The target is the bacterio-opsin activator from Thermotogaceae.

Target sequence: MILEPRPSNTGKQIEQLATKVLLRSIELLGGLSKLAQHRNLTWLASLARACIAVVLKEEYMKTEKEIAEYLGVSTASVRNMLRANVDVVKEKLADLDKLSEEEKGELKTHTAGAVAKLAYRLVKQEQNTDTLIEGLSAGEAGWSV

Starting minibinder: FHMSPRQQRRLERLAERYPIVTAQIVRKYEKEIRRRGADALASALMDFALDLIEQLIDIFDNN

A model of the two together, with the target as the first chain:
Amino acid sequence: MILEPRPSNTGKQIEQLATKVLLRSIELLGGLSKLAQHRNLTWLASLARACIAVVLKEEYMKTEKEIAEYLGVSTASVRNMLRANVDVVKEKLADLDKLSEEEKGELKTHTAGAVAKLAYRLVKQEQNTDTLIEGLSAGEAGWSV
Amino acid sequence: FHMSPRQQRRLERLAERYPIVTAQIVRKYEKEIRRRGADALASALMDFALDLIEQLIDIFDNN
Repeated sequence: MILEPRPSNTGKQIEQLATKVLLRSIELLGGLSKLAQHRNLTWLASLARACIAVVLKEEYMKTEKEIAEYLGVSTASVRNMLRANVDVVKEKLADLDKLSEEEKGELKTHTAGAVAKLAYRLVKQEQNTDTLIEGLSAGEAGWSV
Repeated sequence: FHMSPRQQRRLERLAERYPIVTAQIVRKYEKEIRRRGADALASALMDFALDLIEQLIDIFDNN
């Protein structure tokens, strides 16, 4: 079954979280101004697909087939996004100019997937921190860094 | 910063279709875009932000 036509709150939750993950992915890649200077418009599409794929997988437990149907891409593409190695991308993010050279015209699916996975983790960590900041006035633990 | 009439129409169309997504992205980048004023960079950043919104919406519409 494809993802249901949007029930009002579930569809909005997917869209809102995917947007947050995408904005964080852009920060990881050096920010809006850097991407605009490099005219990386094709990267936006690749990154958007990867961010949505990660959200559907991690928040809604969708299968690779269901995600591929949602995105309008092959299951092989989804698999490449979701199996991407975050540790390799962390190393590449230390040198964004080198990454830009390696990913000339379009961000590769595994690179986009790894960036999106890292961004998703940070967004979820941020959400938990925001909750704990409110709870810190009540003495709750959770401030790890 | 003043959006061109074309940029304003595009933003209005995107906001009409996906007000929450559009607002998230505009709110995220509005300070940076406004800070640049009438700079050519500010206009390019607005175009890129509009392109970003459009990429997301194109995916959301296709399912």

All structures and binding effects described here are computed, and none has been measured.

## L56F

The L56F variant is predicted to bind far less tightly than its parent, the starting design. In the parent, L56 on binder helix 3 lies against target T19 and L22. With phenylalanine there, the binder finds no reliable placement, which suggests the ring is too bulky for the site.

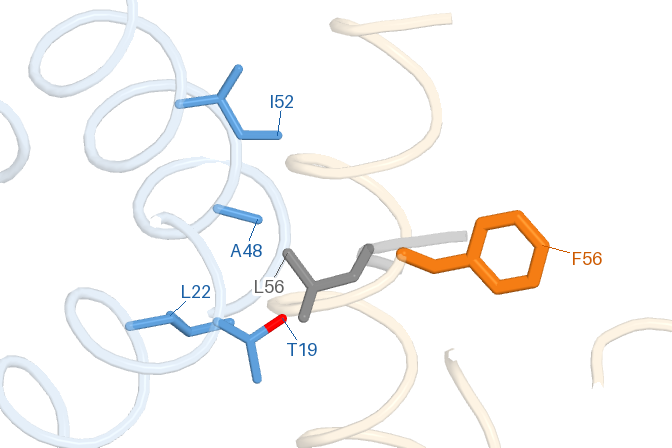
L56F overlaid on the parent's pose near target T19, L22, A48 and I52, with the old side chain gray, the new one orange and target residues blue. Only one of the repeated predictions is pictured each time, with dashes for its possible hydrogen bonds; only those that persist from model to model count as bonds in the text.

## L56V

For L56V, the prediction is impaired binding. Valine only grazes target L22 and A48, and binder L52 loses its own contact with L22. With both a larger and a smaller side chain faring worse, this site seems to want leucine's size and shape.

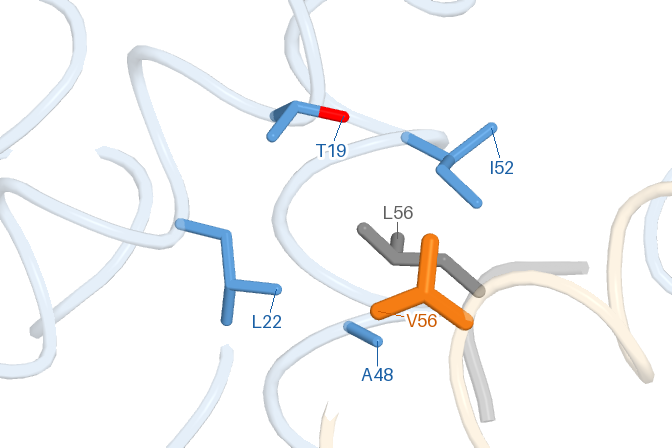
L56V with target T19, L22, A48 and I52.

## V21S/Y29W/Q55M

V21S/Y29W/Q55M makes the binder much weaker in the prediction. On the parent's helix 2, V21 meets target E15 and Y29 meets target L23 and L32, while Q55 on helix 3 skims target L44 and A45. The variant has no dependable docked structure, and the three swaps cannot be judged separately.

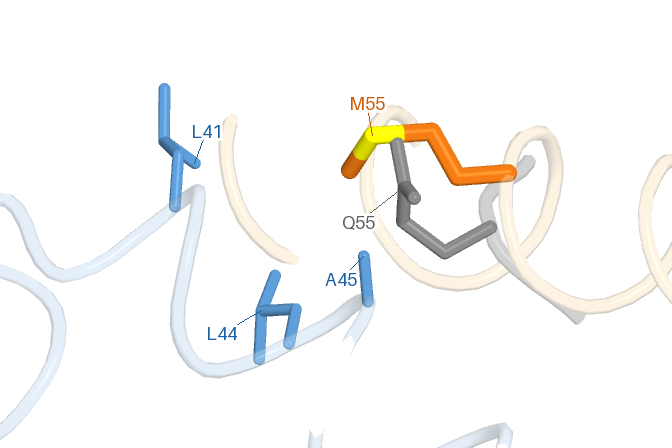
Q55M overlaid on the parent's pose beside target L41, L44 and A45.

## I20V

In computed binding, I20V is neither a gain nor a loss. Either side chain on binder helix 2 rests against target Q16, so isoleucine's extra carbon appears dispensable. The parent keeps I20.

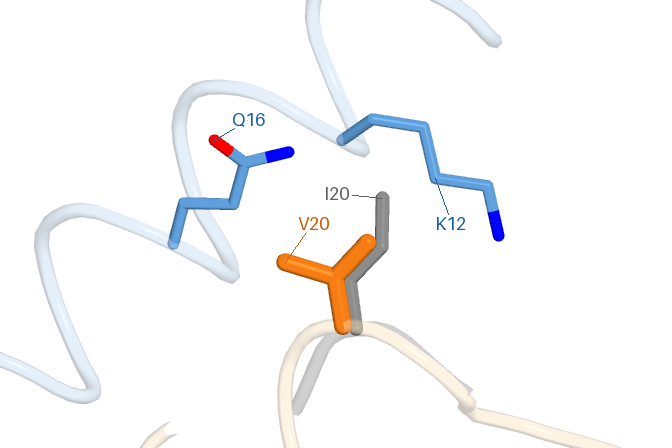
I20V near target K12 and Q16.

## Q24L

Predicted binding drops sharply after Q24L. Q24, on binder helix 2, touches target Q16 and T19 and hydrogen-bonds to the Q16 backbone. Leucine keeps the packing and also reaches target K20, but cannot make the hydrogen bond. That polar anchor seems to be worth more than extra nonpolar surface.

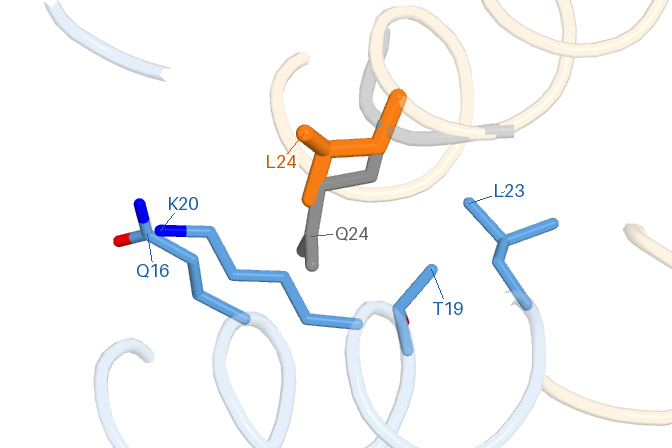
Q24L near target Q16, T19, K20 and L23, with the parent overlaid on the variant's pose.

## K28N

The K28N variant is expected to bind about as tightly as the parent. K28, on binder helix 2, lies against target L23 and forms a salt bridge with target E27. Asparagine keeps only the L23 contact, suggesting the bridge adds little, as is common for exposed ion pairs. The swap is not kept.

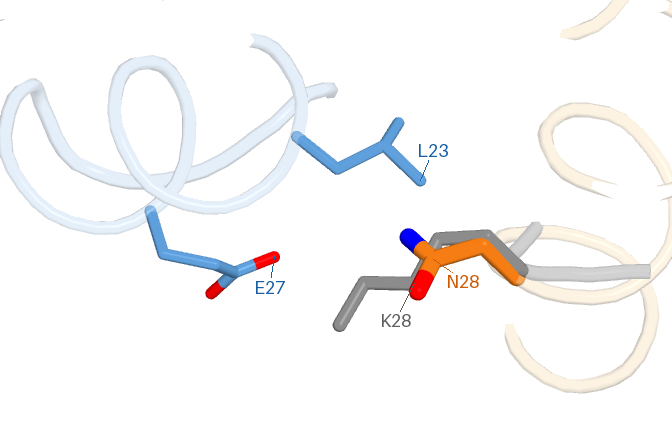
K28N beside target L23 and E27.

## D51G

With D51G, the modelled result is weaker binding. D51 on binder helix 3 leans against target L41, and glycine makes no lasting contact. Glycine also destabilizes helices, so both lost packing and a looser backbone may contribute.

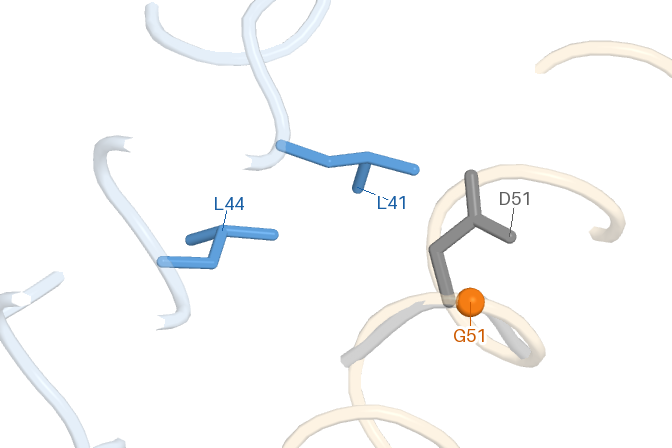
D51G near target L41 and L44.

## K28A

K28A strengthens predicted binding, and this variant becomes the parent. Alanine gives up the salt bridge to target E27 but still touches target L23. The surroundings shift: binder Y29 loses its packing against L23 and L32, and binder L45 leaves target S33. Meanwhile binder E32 and R36 settle against S33, with E32 gaining a hydrogen bond to its backbone.

Asparagine removed the same bridge without benefit, so the gain plausibly comes from a small, helix-favoring residue letting helix 2 reseat.

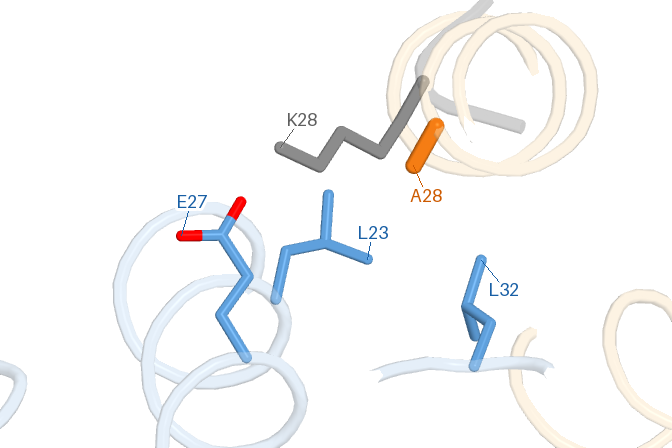
K28A with target L23, E27 and L32.

## R36G

In predicted binding, R36G is a large step backward. R36 on binder helix 2 supplies one of the new contacts with target S33, and with glycine there no convincing complex emerges. The cause could be the missing contact, a weakened helix or both.

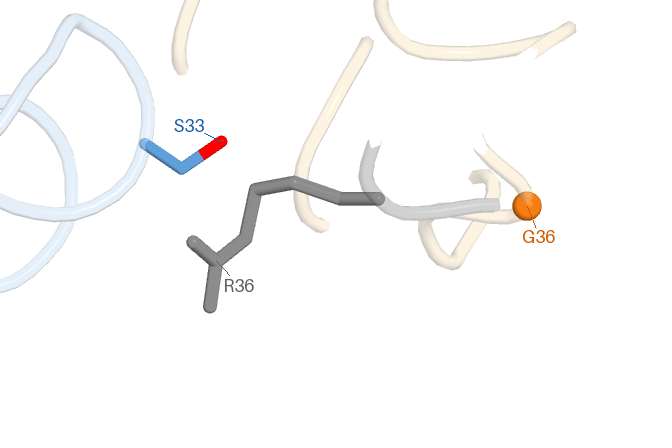
R36G overlaid on the parent's pose beside target S33.

## L41V/F48L/D51P

After L41V/F48L/D51P, computed binding is greatly reduced. All three sit on binder helix 3, where the parent's L41 has no persistent target contact, F48 nestles among target L32, L35, A36 and L44, and D51 touches the target's own L41. The variant cannot be placed with any certainty. Leucine may underfill the F48 site and proline may disrupt the helix, but neither effect is isolated.

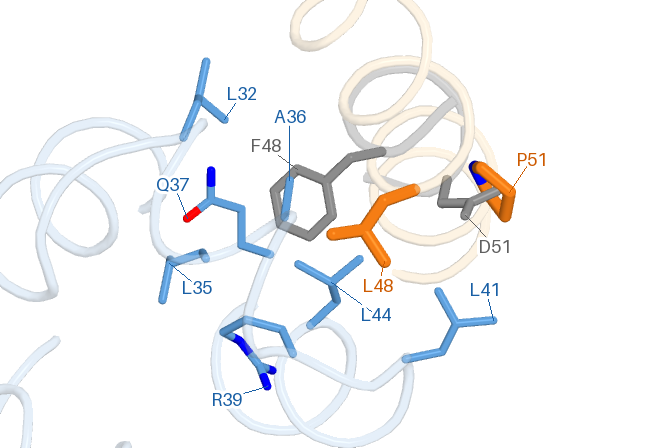
F48L and D51P overlaid on the parent's pose, with target residues including L32, L35, A36, L41 and L44.

## A28K/Y29F/L41G

The A28K/Y29F/L41G variant is predicted to bind less tightly than the parent. Lysine restores the bridge to target E27, F29 sits more firmly against target L32 than Y29 did, and binder position 41 still makes no stable contact. However, binder E32 loses its packing and backbone hydrogen bond with target S33, and binder F48 loses target L32. This fits the earlier preference for A28, though the other swaps may contribute.

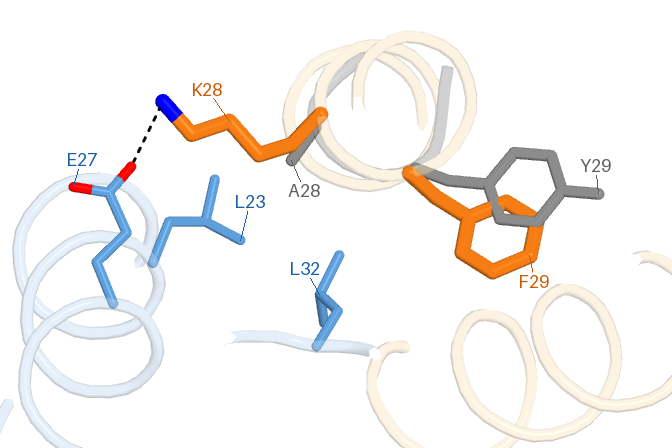
A28K and Y29F near target L23, E27 and L32.

## Y18R

For Y18R, the computation gives improved binding, and the swap joins K28A in the parent. Y18, in the loop before binder helix 2, rests against target E15. Arginine keeps that contact and adds a salt bridge to the glutamate, the likely source of the gain. Unlike lysine at 28, it brings its charge without any apparent cost to other contacts.

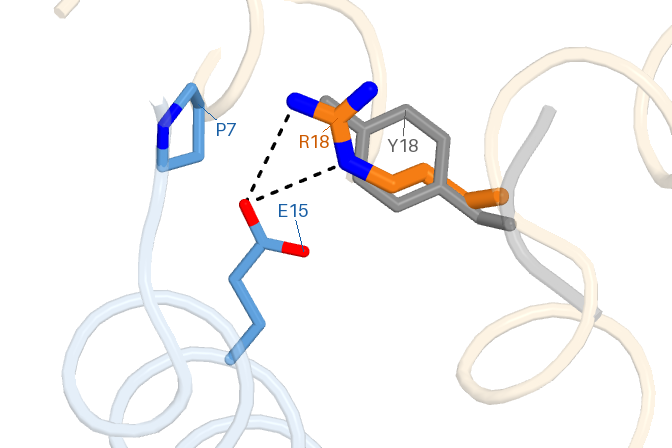
Y18R near target P7 and E15.

## A28G/L45I/D51S

A28G/L45I/D51S leaves the binder weaker in the prediction. G28 loses target L23 and only brushes target L32, while S51 loses target L41. On binder helix 3, I45 keeps leucine's contact with L32 and adds target S33, and binder E32 picks up target G31. The losses may outweigh these additions, but no single swap can be blamed.

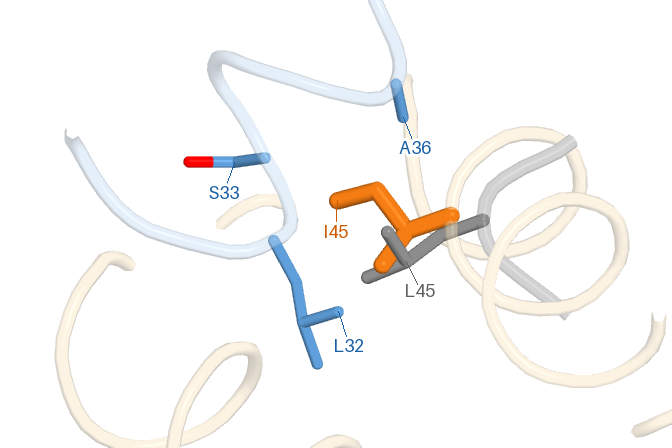
L45I, one of the three swaps, with target L32, S33 and A36.

## I20T

For modelled binding, I20T is neither better nor worse than the parent. Threonine touches target Q16 just as isoleucine and valine do, so this binder position tolerates some polarity. The parent is unchanged.

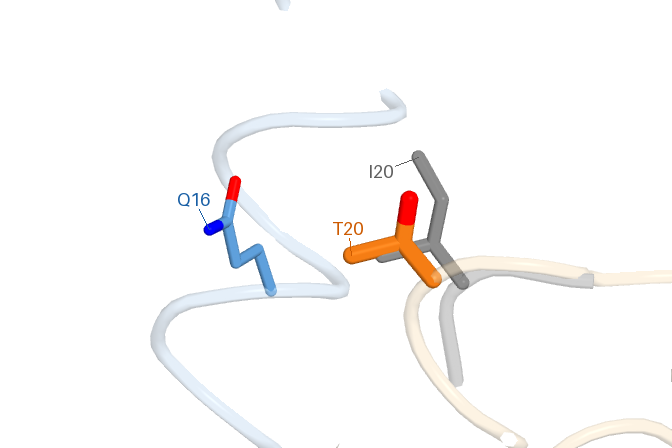
I20T beside target Q16.

## L45I

Computed binding falls steeply after L45I alone. Isoleucine again touches target L32 and S33, but binder E32 loses its packing against both, and binder R36 loses S33. Gains elsewhere (binder Q24, Y29 and I59 against target Q16, L32 and A48, respectively) do not compensate.

Isoleucine branches closer to the backbone than leucine and may unsettle this corner of the interface. The contacts do not explain why the preceding triple swap containing it suffers less.

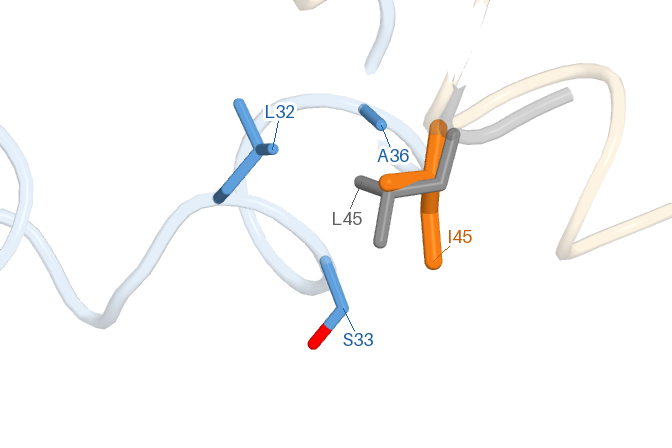
L45I on its own, with target L32, S33 and A36.

## E12R/I20T/Q55I

The E12R/I20T/Q55I variant is predicted to bind more tightly than the parent, and all three swaps are kept. Position 12 on binder helix 1 has no sustained target contact before or after, and T20 still meets target Q16. Q55 touches target L41 and hydrogen-bonds to its backbone, whereas I55 lies against target L44 and A45, a nonpolar patch that suits it.

Since I20T alone is neutral, Q55I is the likeliest contributor. It is not tested alone, though, and E12R could act through overall charge.

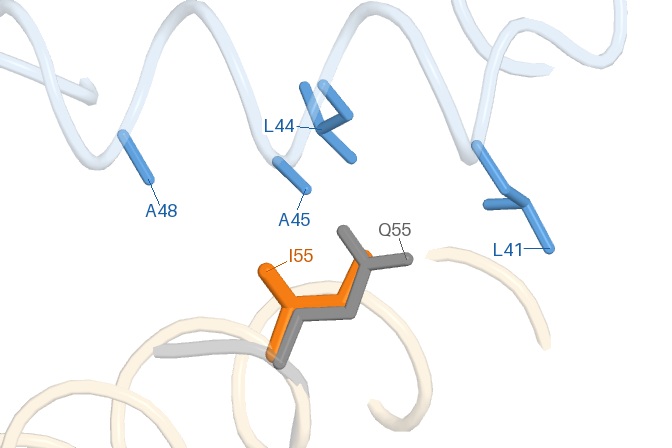
Q55I with target L41, L44, A45 and A48.

## The final design

The best design overall carries E12R/Y18R/I20T/K28A/Q55I. It is predicted to bind far better than the starting design, with a confidently modelled interface.

Final sequence: FHMSPRQQRRLRRLAERRPTVTAQIVRAYEKEIRRRGADALASALMDFALDLIEILIDIFDNN

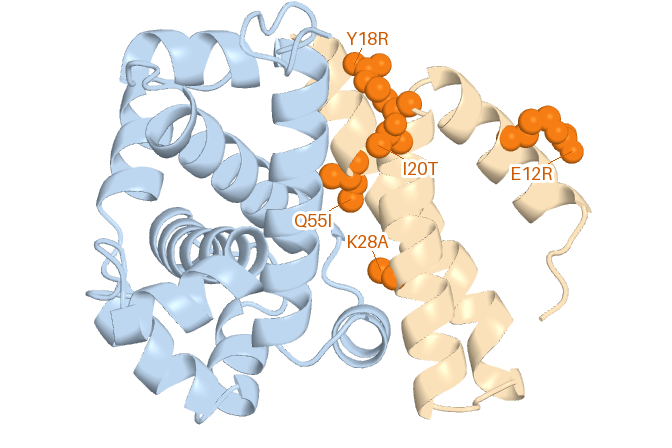
The final complex, with the target pale blue, the binder pale orange and side chains that differ from the start as orange spheres.

## What this target wants

The predictions favor a closely fitted hydrophobic face on binder helix 3. Leucine is preferred at 45, against target L32, and at 56, against target T19 and L22. Between them, F48 covers target L32, L35, A36 and L44, L52 meets target L22, I26 and L44, and I55 lies on target L44 and A45. I59 and F60 extend the face to target I52. These last five positions are not tested singly, so their support comes mainly from the modelled contacts.

Along helix 2 and the loop before it, the predictions favor well-placed polar groups: R18 paired with target E15, Q24 bonded to the target Q16 backbone, and E32 and R36 against target S33. Alanine does best at 28, beside target L23, while position 20 accepts isoleucine, valine or threonine.

The changes to avoid are phenylalanine or valine at 56, isoleucine at 45, loss of the Q24 hydrogen bond, and glycine at 36 or 51. A salt bridge from position 28 to target E27 brings no predicted benefit and appears to come at the expense of contacts with target S33.